# A nanobody meets alkylmercury lyase

The surface this nanobody covers on alkylmercury lyase from Sinomonas is a stretch of beta strands, bordered by loops and the end of a helix. It mixes oily side chains with charged groups and exposed backbone.

Target sequence: MRFPPTIHVLYIEDCPNWEGALRLARDAAWSAGAAEVDVLATEVSTPQQAAQLGFAGSPTILVAGRDPFPGVRSPALKCRVFQTSGGPSGLPDRGQLVQAIRTAIAA

Starting nanobody: EVQLVESGGGLVQAGGSLRLSCAASGSISNILGMGWYRQAPGKQRVVVASITSGGSTKYSNSVKGRFTISRDNAKNTVYLQMNSLKPEDTAVYYCWLQLLNEPRYWGQGTQVTVSS

Predicted starting complex, target first:
């Protein structure tokens, strides 16, 4: 029996998508069959903290400790742009996040 | 390699208290979070409490107000203070540690038994 993965949402307050990222992560976990997954939010305040946590812009979503979204990564305390099937967005594709969670469960 | 060692479990009467400890040792860097899951006999493992590297805490609804998670960063140790224990809290409690870009680490578990 495997433990469900933890999802960490790293954010800066000035970027508007962090609450949406939390909702998206919870919805994606439910869809992946991991409704009891822990979704934890951490505000990032300094460049040192950003580097320590693997921050790649706000929001950064880490599934089981890894960022599943490829692209240009910057530890700068700025808003993130995700490349989605519908074009650039402040949040990632839900389907891609669901698949990342399913992969983490299977691992 | 990282090892997690839980301690503090045991048998306690309903209404009593226990304090669980989990010490992490080995090559520890870039902590994302630590926490506790529990597994009651015949049940799935469920979240109890979590603490982020920044100190933010989260609790399952069944333990809010009764359990407190805390960390000693210098010792890489997480604690779970369990007050007002109920028979439904009976379970094996597992400590976990999540590092950046590594699989999550787990302890072997410590038994907590709450008698009525």
């Amino acid at each position: 029996m495997r433990f469900p993965p933890t999802i960490h949402v790293l954010y800066i307050e000035d970027c508007p998508n962090w609450e949406g990222a939390l909702r998206l992560a919870r919805d994606a976990a439910w869809s992946a069959g991991a409704a009891e997954v822990d979704v934890l939010a951490t505000e990032v305040s300094t460049p040192q903290q950003a580097a320590q946590l693997g921050f790649a812009g706000s929001p950064t979503i880490l599934v089981a400790g890894r960022d599943p979204f490829p692209g240009v990564r910057s530890p700068a305390l700025k808003c993130r742009v995700f490349q989605t099937s519908g074009g650039p967005s402040g949040l990632p594709d839900r389907g891609q996040l669901v698949q990342a969670i399913r992969t983490a469960i299977a691992a | 390699e990282v090892q997690l060692v839980e301690s503090g479990g045991g048998l306690v009467q309903a209404g009593g208290s226990l304090r669980l400890s989990c010490a992490a040792s080995g090559s520890i860097s870039n902590i994302l979070g630590m926490g506790w899951y529990r597994q009651a006999p015949g049940k799935q493992r469920v979240v109890v409490a979590s603490i982020t590297s920044g100190g933010s805490t989260k609790y399952s609804n069944s333990v809010k107000g009764r359990f407190t998670i805390s960390r000693d960063n210098a010792k890489n140790t997480v604690y779970l203070q369990m007050n007002s224990l109920k028979p439904e809290d009976t379970a094996v409690y597992y400590c976990w540690l999540q590092l950046l870009n590594e699989p999550r680490y787990w302890g072997q578990g410590t038994q907590v038994t709450v008698s009525s």

Numbering runs sequentially along each chain, without an antibody scheme. Each trial makes substitutions in the template, the best binder so far, whose three binding loops are called CDR1, CDR2 and CDR3. All structures and outcomes here come from computational prediction, and none is measured.

## Trial 1: P103->S

Q: P103 in CDR3 only grazes target R66. Imagine a binder differing only by P103->S. How does its affinity compare?

A: Predicted affinity is far lower, and no reliable binding pose emerges. With so little contact to lose, the likely cost is the stiffness proline gives the loop.

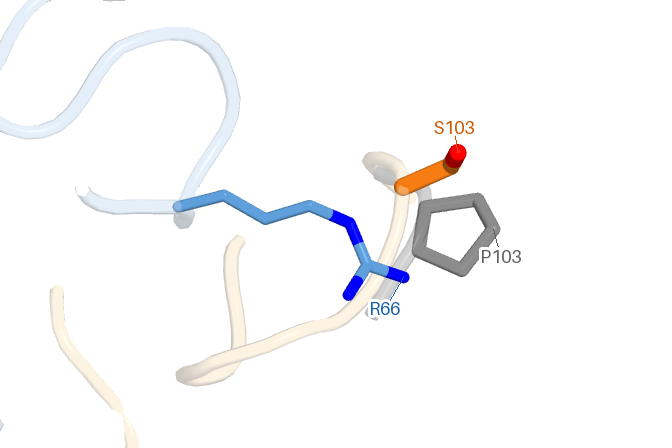
P103->S overlaid on the template's pose, with the old side chain gray, the new one orange and target R66 blue. In every panel, a dashed line is a polar contact in that particular model; the discussion ignores those that don't recur across predictions.

## Trial 2: L100->K

Q: L100 in CDR3 rests against target L53 and G54. Does L100->K loosen the binder's hold?

A: Yes, the predicted hold is greatly reduced, and the binder's placement becomes uncertain. Lysine probably brings an unwelcome charge to a nonpolar contact at the helix end.

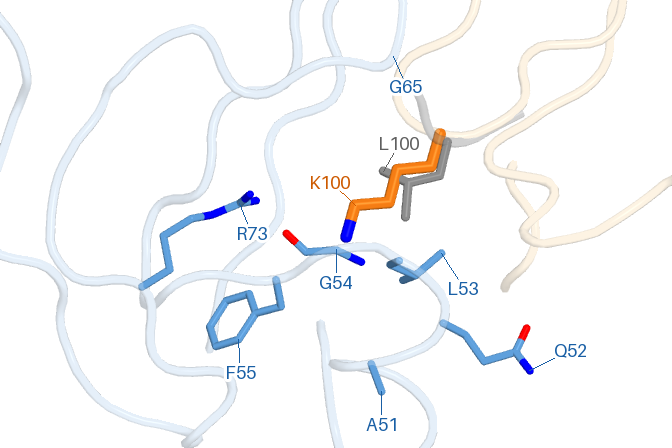
L100->K overlaid on the template's pose, near target Q52, L53 and G54.

## Trial 3: N30->Y

Q: N30 in CDR1 lies against target Q52. Does binding get worse or better with N30->Y?

A: Much worse, the prediction says. There is no dependable pose to inspect, but a tyrosine ring may be too bulky beside the helix.

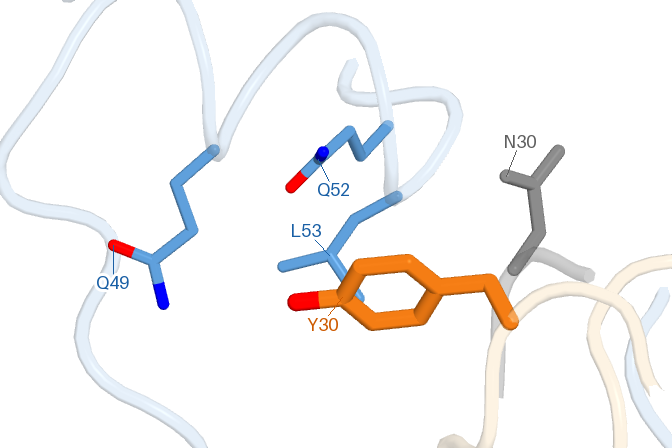
N30->Y with target Q49, Q52 and L53.

## Trial 4: N101->D

Q: N101 in CDR3 uses its backbone to hydrogen bond with target G65 and R66. N101->D would impair recognition: true?

A: Not true; predicted recognition stays about level, and the template keeps N101. Both bonds survive, as suits contacts made by backbone. D101 adds a salt bridge to target R73, binder L100 also reaches R73, and binder N30 bonds to the backbone of target Q52, yet these additions bring no clear benefit.

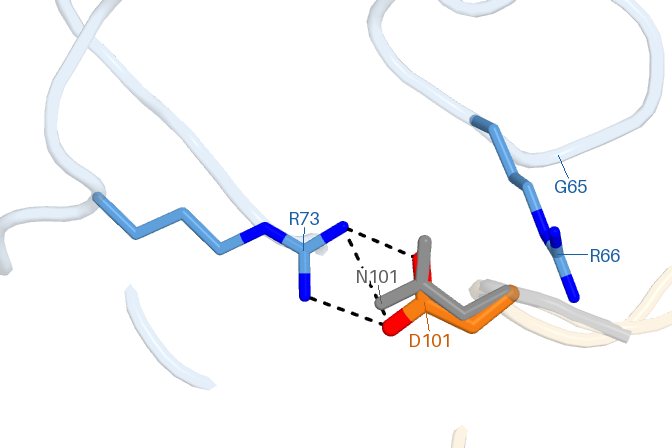
N101->D with target G65, R66 and R73.

## Trial 5: G33->W, S53->T and L100->K

Q: Binder G33 and S53 skim target H8 and L53 respectively, while L100 meets target L53 and G54. How would affinity compare after G33->W, S53->T and L100->K?

A: It is predicted to be far lower, with no settled pose. L100->K is very costly alone, so this says little about its companions.

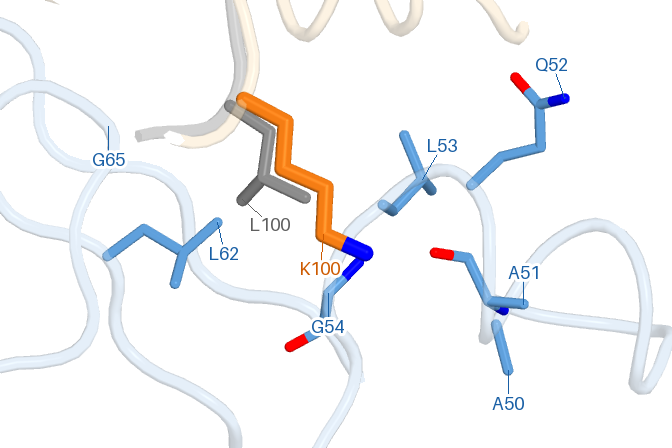
L100->K in this variant, overlaid on the template's pose near target L53, G54 and L62.

## Trial 6: L32->W

Q: L32 in CDR1 nestles among target H8, L53, L62 and G65. Does L32->W weaken the grip?

A: Yes, the modelled grip weakens sharply, and no convincing complex forms. Tryptophan is hydrophobic too, but probably cannot fit the space leucine fills.

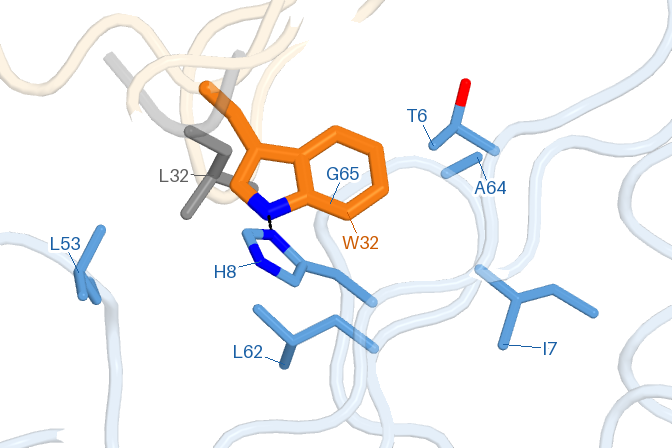
L32->W with target H8, L53, L62 and G65.

## Trial 7: S56->W, K58->Y and L100->Q

Q: In CDR2, S56 brushes target A41, while K58 forms a salt bridge with target D38, bonds to V39's backbone and touches L40. Binder L100 covers target L53 and G54. Is binding worse or better with S56->W, K58->Y and L100->Q?

A: Far worse, by prediction, with the pose left unresolved. Making position 100 polar is a plausible cause, though the three effects cannot be separated.

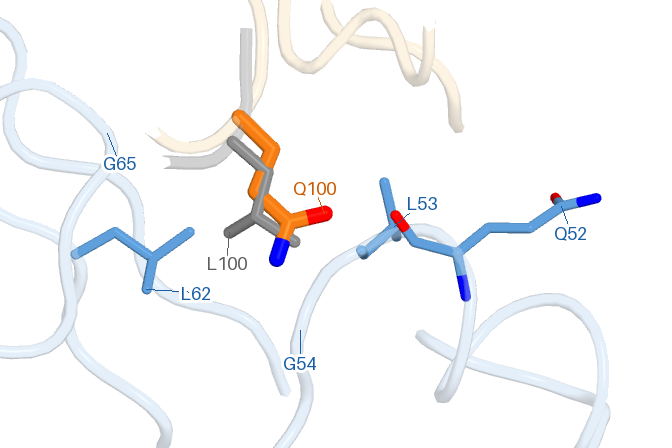
L100->Q with target L53, G54 and L62.

## Trial 8: E102->D

Q: E102 in CDR3 makes only glancing contact with target A64 and R66. Is it true that E102->D impairs recognition?

A: True, computed recognition suffers badly, and no trustworthy pose remains. The charge is the same and the side chain just one carbon shorter; the contacts do not explain this result.

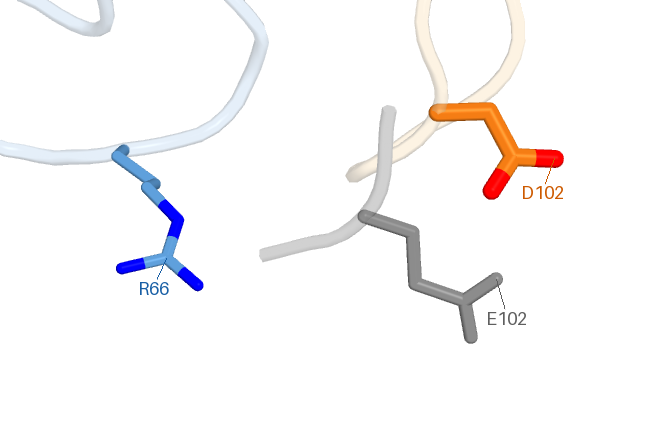
E102->D with target R66.

## Trial 9: L32->N

Q: Binder L32 sits between target H8, L53, L62 and G65. Picture the template with L32->N. Where does affinity land?

A: Far lower in the prediction, without a clear docking position. Asparagine is close to leucine in size, so its polar amide probably suits this largely nonpolar patch poorly.

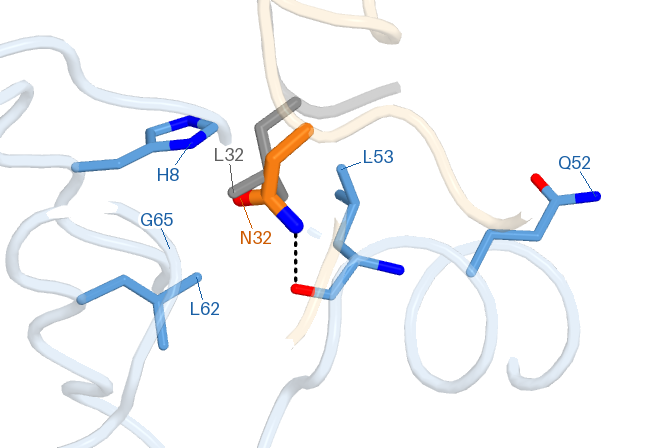
L32->N with target H8, L53, L62 and G65.

## Trial 10: R104->P

Q: R104 in CDR3 hydrogen bonds to target T6 and the backbone of P4, and leans on P5. Does R104->P reduce the hold?

A: No, the predicted hold becomes firmer, and R104->P enters the template. Proline makes no steady target contact, so the gain may come from fixing CDR3 in a useful shape.

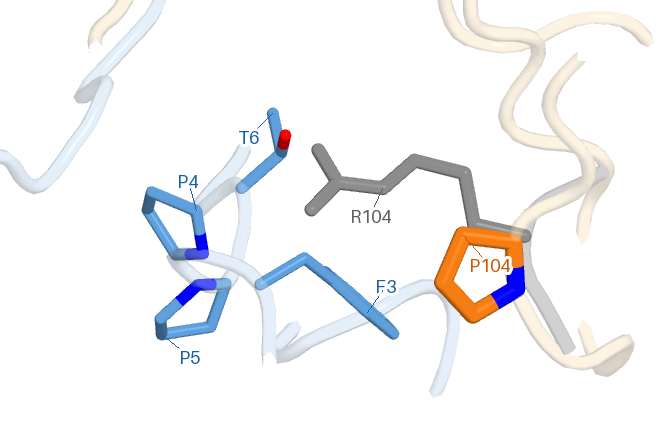
R104->P with target F3, P4, P5 and T6.

## Trial 11: K58->W

Q: Binder K58 pairs its charge with target D38, bonds to V39's backbone and touches L40. Does K58->W make binding worse or better?

A: Better, according to the prediction, and the template takes K58->W. The ring spreads over target E36, V37, D38 and L40, and that broad contact plausibly outweighs the lost salt bridge. Binder S50 now presses on target D38, and binder S56 and N61 gain hydrogen bonds to target A41 and E36 respectively. Meanwhile, binder V46 and Q98 lose touch with target E36 and H8.

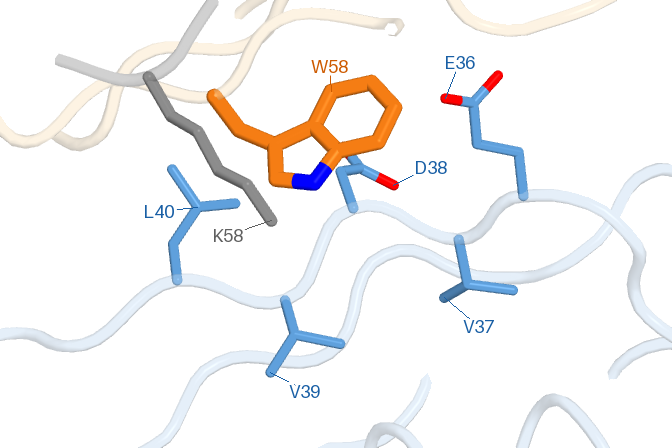
K58->W with target E36, V37, D38, V39 and L40.

## Trial 12: Q98->L

Q: Q98 in CDR3 lies against target A64 and G65, hydrogen bonding to A64's backbone. Q98->L would impair recognition: true?

A: True, predicted recognition is severely impaired. The binder adopts a different pose, with L98 against target V81, P88 and S89. Leucine's side chain cannot hydrogen bond, which suggests that glutamine's amide helps anchor the original arrangement.

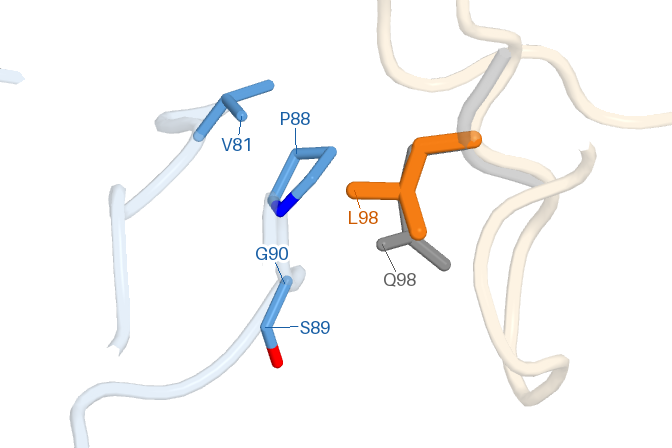
Q98->L with the template overlaid on the variant's pose, near target V81, P88 and S89.

## Trial 13: N30->L

Q: Binder N30 contacts target Q52. Suppose only N30->L changes. How does affinity compare?

A: Expected affinity is lower. L30 reaches both target Q52 and L53, but binder L32 loses target L53 and G65, and binder S50 loses target L40. The new leucine may disturb more valuable packing next door.

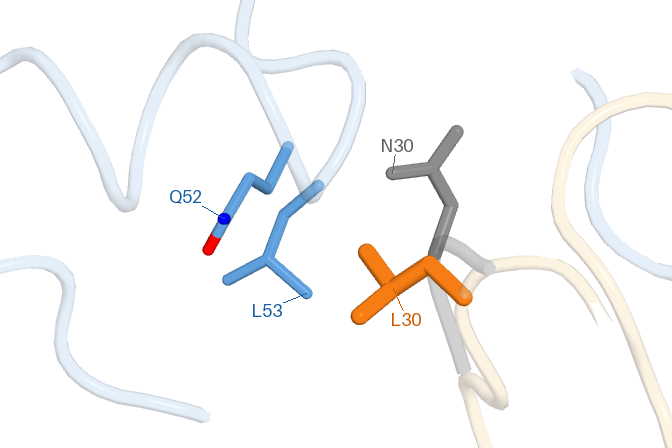
N30->L with target Q52 and L53.

## Trial 14: L32->F

Q: Target H8, L53, L62 and G65 surround binder L32. Does L32->F loosen the hold?

A: Yes, the computed hold is much weaker, with no credible pose. As with tryptophan, being oily seems insufficient: a flat ring probably fits worse than branched leucine.

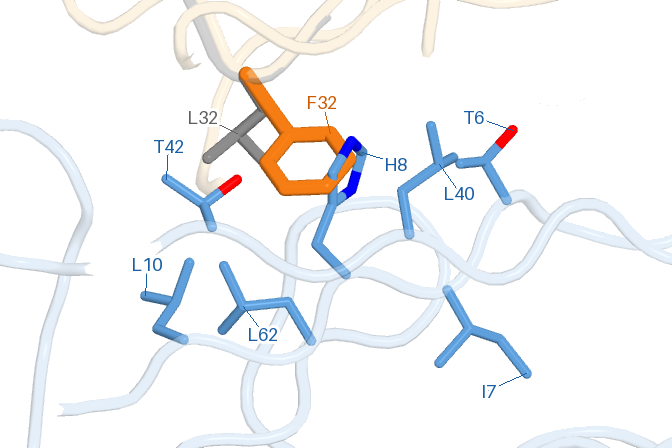
L32->F overlaid on the template's pose, near target H8, L10, L40 and L62.

## Trial 15: L32->T

Q: Binder L32 bridges target H8, L53, L62 and G65. Is binding worse or better with L32->T?

A: Predicted binding is far worse, and the binder finds no definite seat. Threonine is shorter and partly polar, so it likely leaves the patch underfilled.

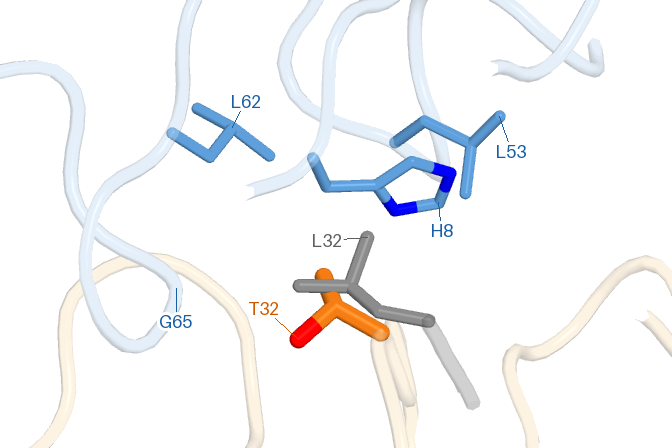
L32->T with target H8, L53, L62 and G65.

## Trial 16: N30->I, S50->D and S56->Y

Q: Binder N30 touches target Q52, binder S50 bonds to target D38 and contacts L40, and binder S56 bonds to target A41's backbone. Is it true that N30->I, S50->D and S56->Y together impair recognition?

A: True, modelled recognition falls steeply, leaving the pose in doubt. Repulsion between binder D50 and target D38 is one possible reason, but no substitution is isolated here.

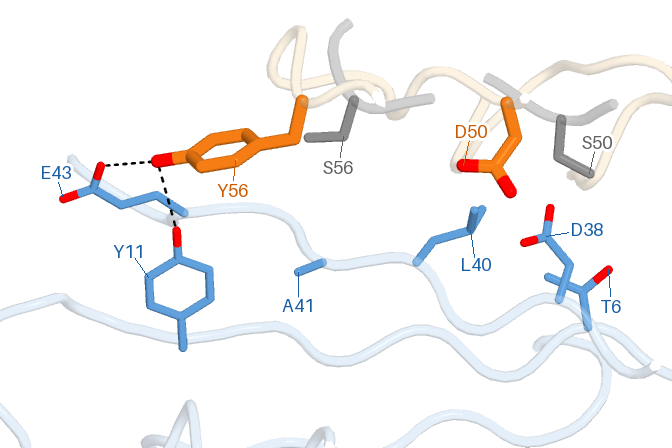
S56->Y and S50->D with target D38, L40 and A41.

## Trial 17: S50->L, T52->S and L99->I

Q: In CDR2, S50 bonds to target D38, and both S50 and T52 contact target L40. L99 in CDR3 just brushes target G65. What happens to affinity with S50->L, T52->S and L99->I?

A: It is predicted to drop. L50 touches target D38 and L40 without the hydrogen bond, S52 adds a bond to target T42, and I99 has no lasting contact. Binder L32 and W58 gain hydrogen bonds, but binder Y37 and Q98 lose theirs, and W58 leaves target L40. The losses may dominate, though no single substitution can be blamed.

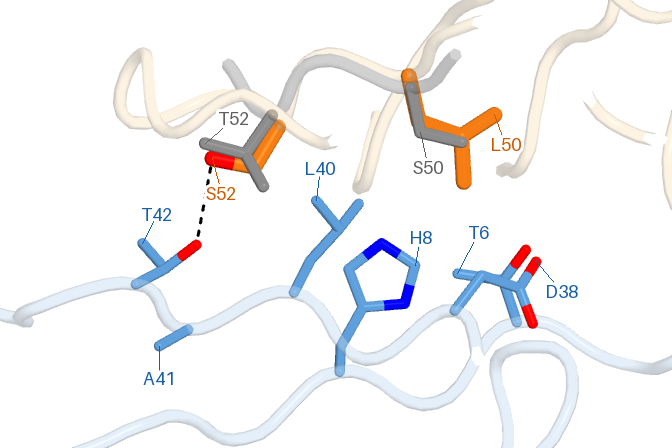
S50->L and T52->S with target D38, L40 and T42.

## Trial 18: L100->D

Q: Binder L100 sits on target L53 and G54. Does L100->D reduce the grip?

A: Yes, the predicted grip is far weaker, and no reliable complex appears. With either charge faring badly here, the spot seems to need nonpolar contact.

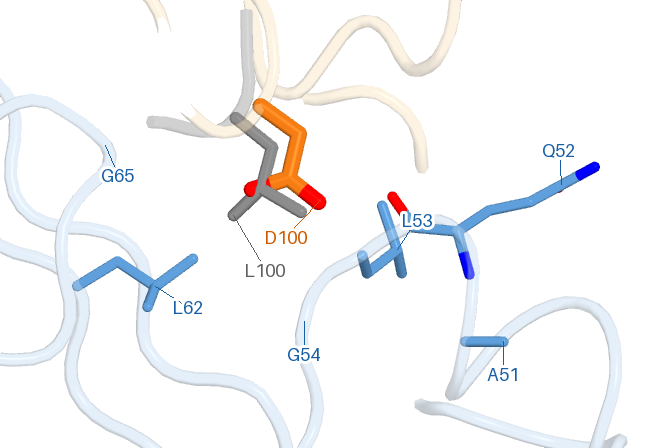
L100->D overlaid on the template's pose, near target L53, G54 and L62.

## Trial 19: I31->L, T52->M and W96->Y

Q: I31 in CDR1 grazes target L53, T52 in CDR2 touches target L40, and W96 in CDR3 rests on target T6. Does binding get worse or better with I31->L, T52->M and W96->Y?

A: Better, as predicted, and all three join the template. L31 still only grazes target L53, while M52 stretches across target H8, L40, A41 and T42. Y96 stays on target T6 and hydrogen bonds to both T6 and D38. Binder N30 gains a bond to target Q52's backbone, and binder Q98 regains target H8. Methionine's reach and tyrosine's hydroxyl may both help, but the credit belongs to the set.

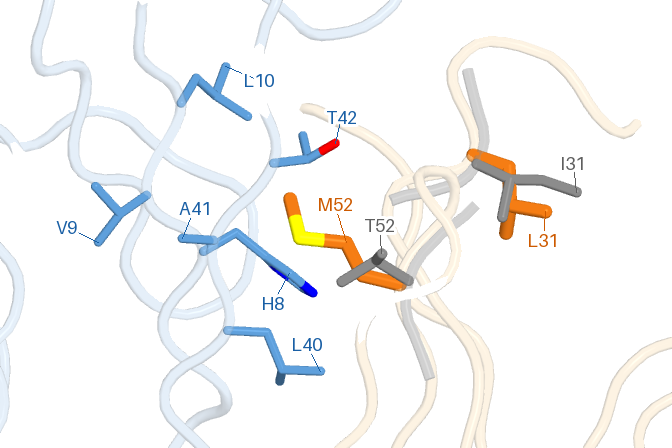
T52->M and I31->L with target H8, L40, A41 and T42.

## What this target wants from a binder

The best design carries I31->L, T52->M, K58->W, W96->Y and R104->P. It has a confidently modelled interface and is predicted to bind far better than the starting nanobody.

Final sequence: EVQLVESGGGLVQAGGSLRLSCAASGSISNLLGMGWYRQAPGKQRVVVASIMSGGSTWYSNSVKGRFTISRDNAKNTVYLQMNSLKPEDTAVYYCYLQLLNEPPYWGQGTQVTVSS

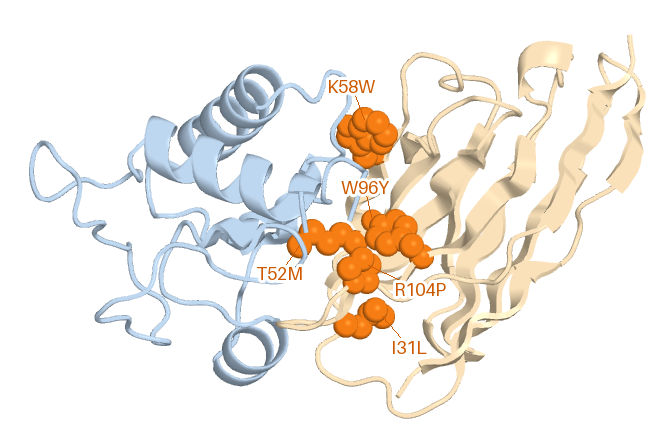
The whole final complex, with the target pale blue, the binder pale orange and side chains that differ from the start as orange spheres.

Around target L53, the predictions favor leucine at binder positions 32 and 100. Nearby, they favor small, polar N30 and a Q98 that can bond to target backbone. Binder position 101 works through its own backbone and accepts asparagine or aspartate.

Along target E36 to T42, they favor broad packing from binder W58, with small hydrogen bonding serines at 50 and 56. Flexible M52 and hydroxyl-bearing Y96 are supported as a group with L31. The binder's framework residues Y37, R45 and W106 gather around target F3, though no trial varies them.

In CDR3, the predictions favor glutamate at 102 and prolines at 103 and 104, despite their scant contact with the target. They argue against aromatic or polar side chains at 32, charge at 100, larger hydrophobic groups at 30, and giving up the amide at 98.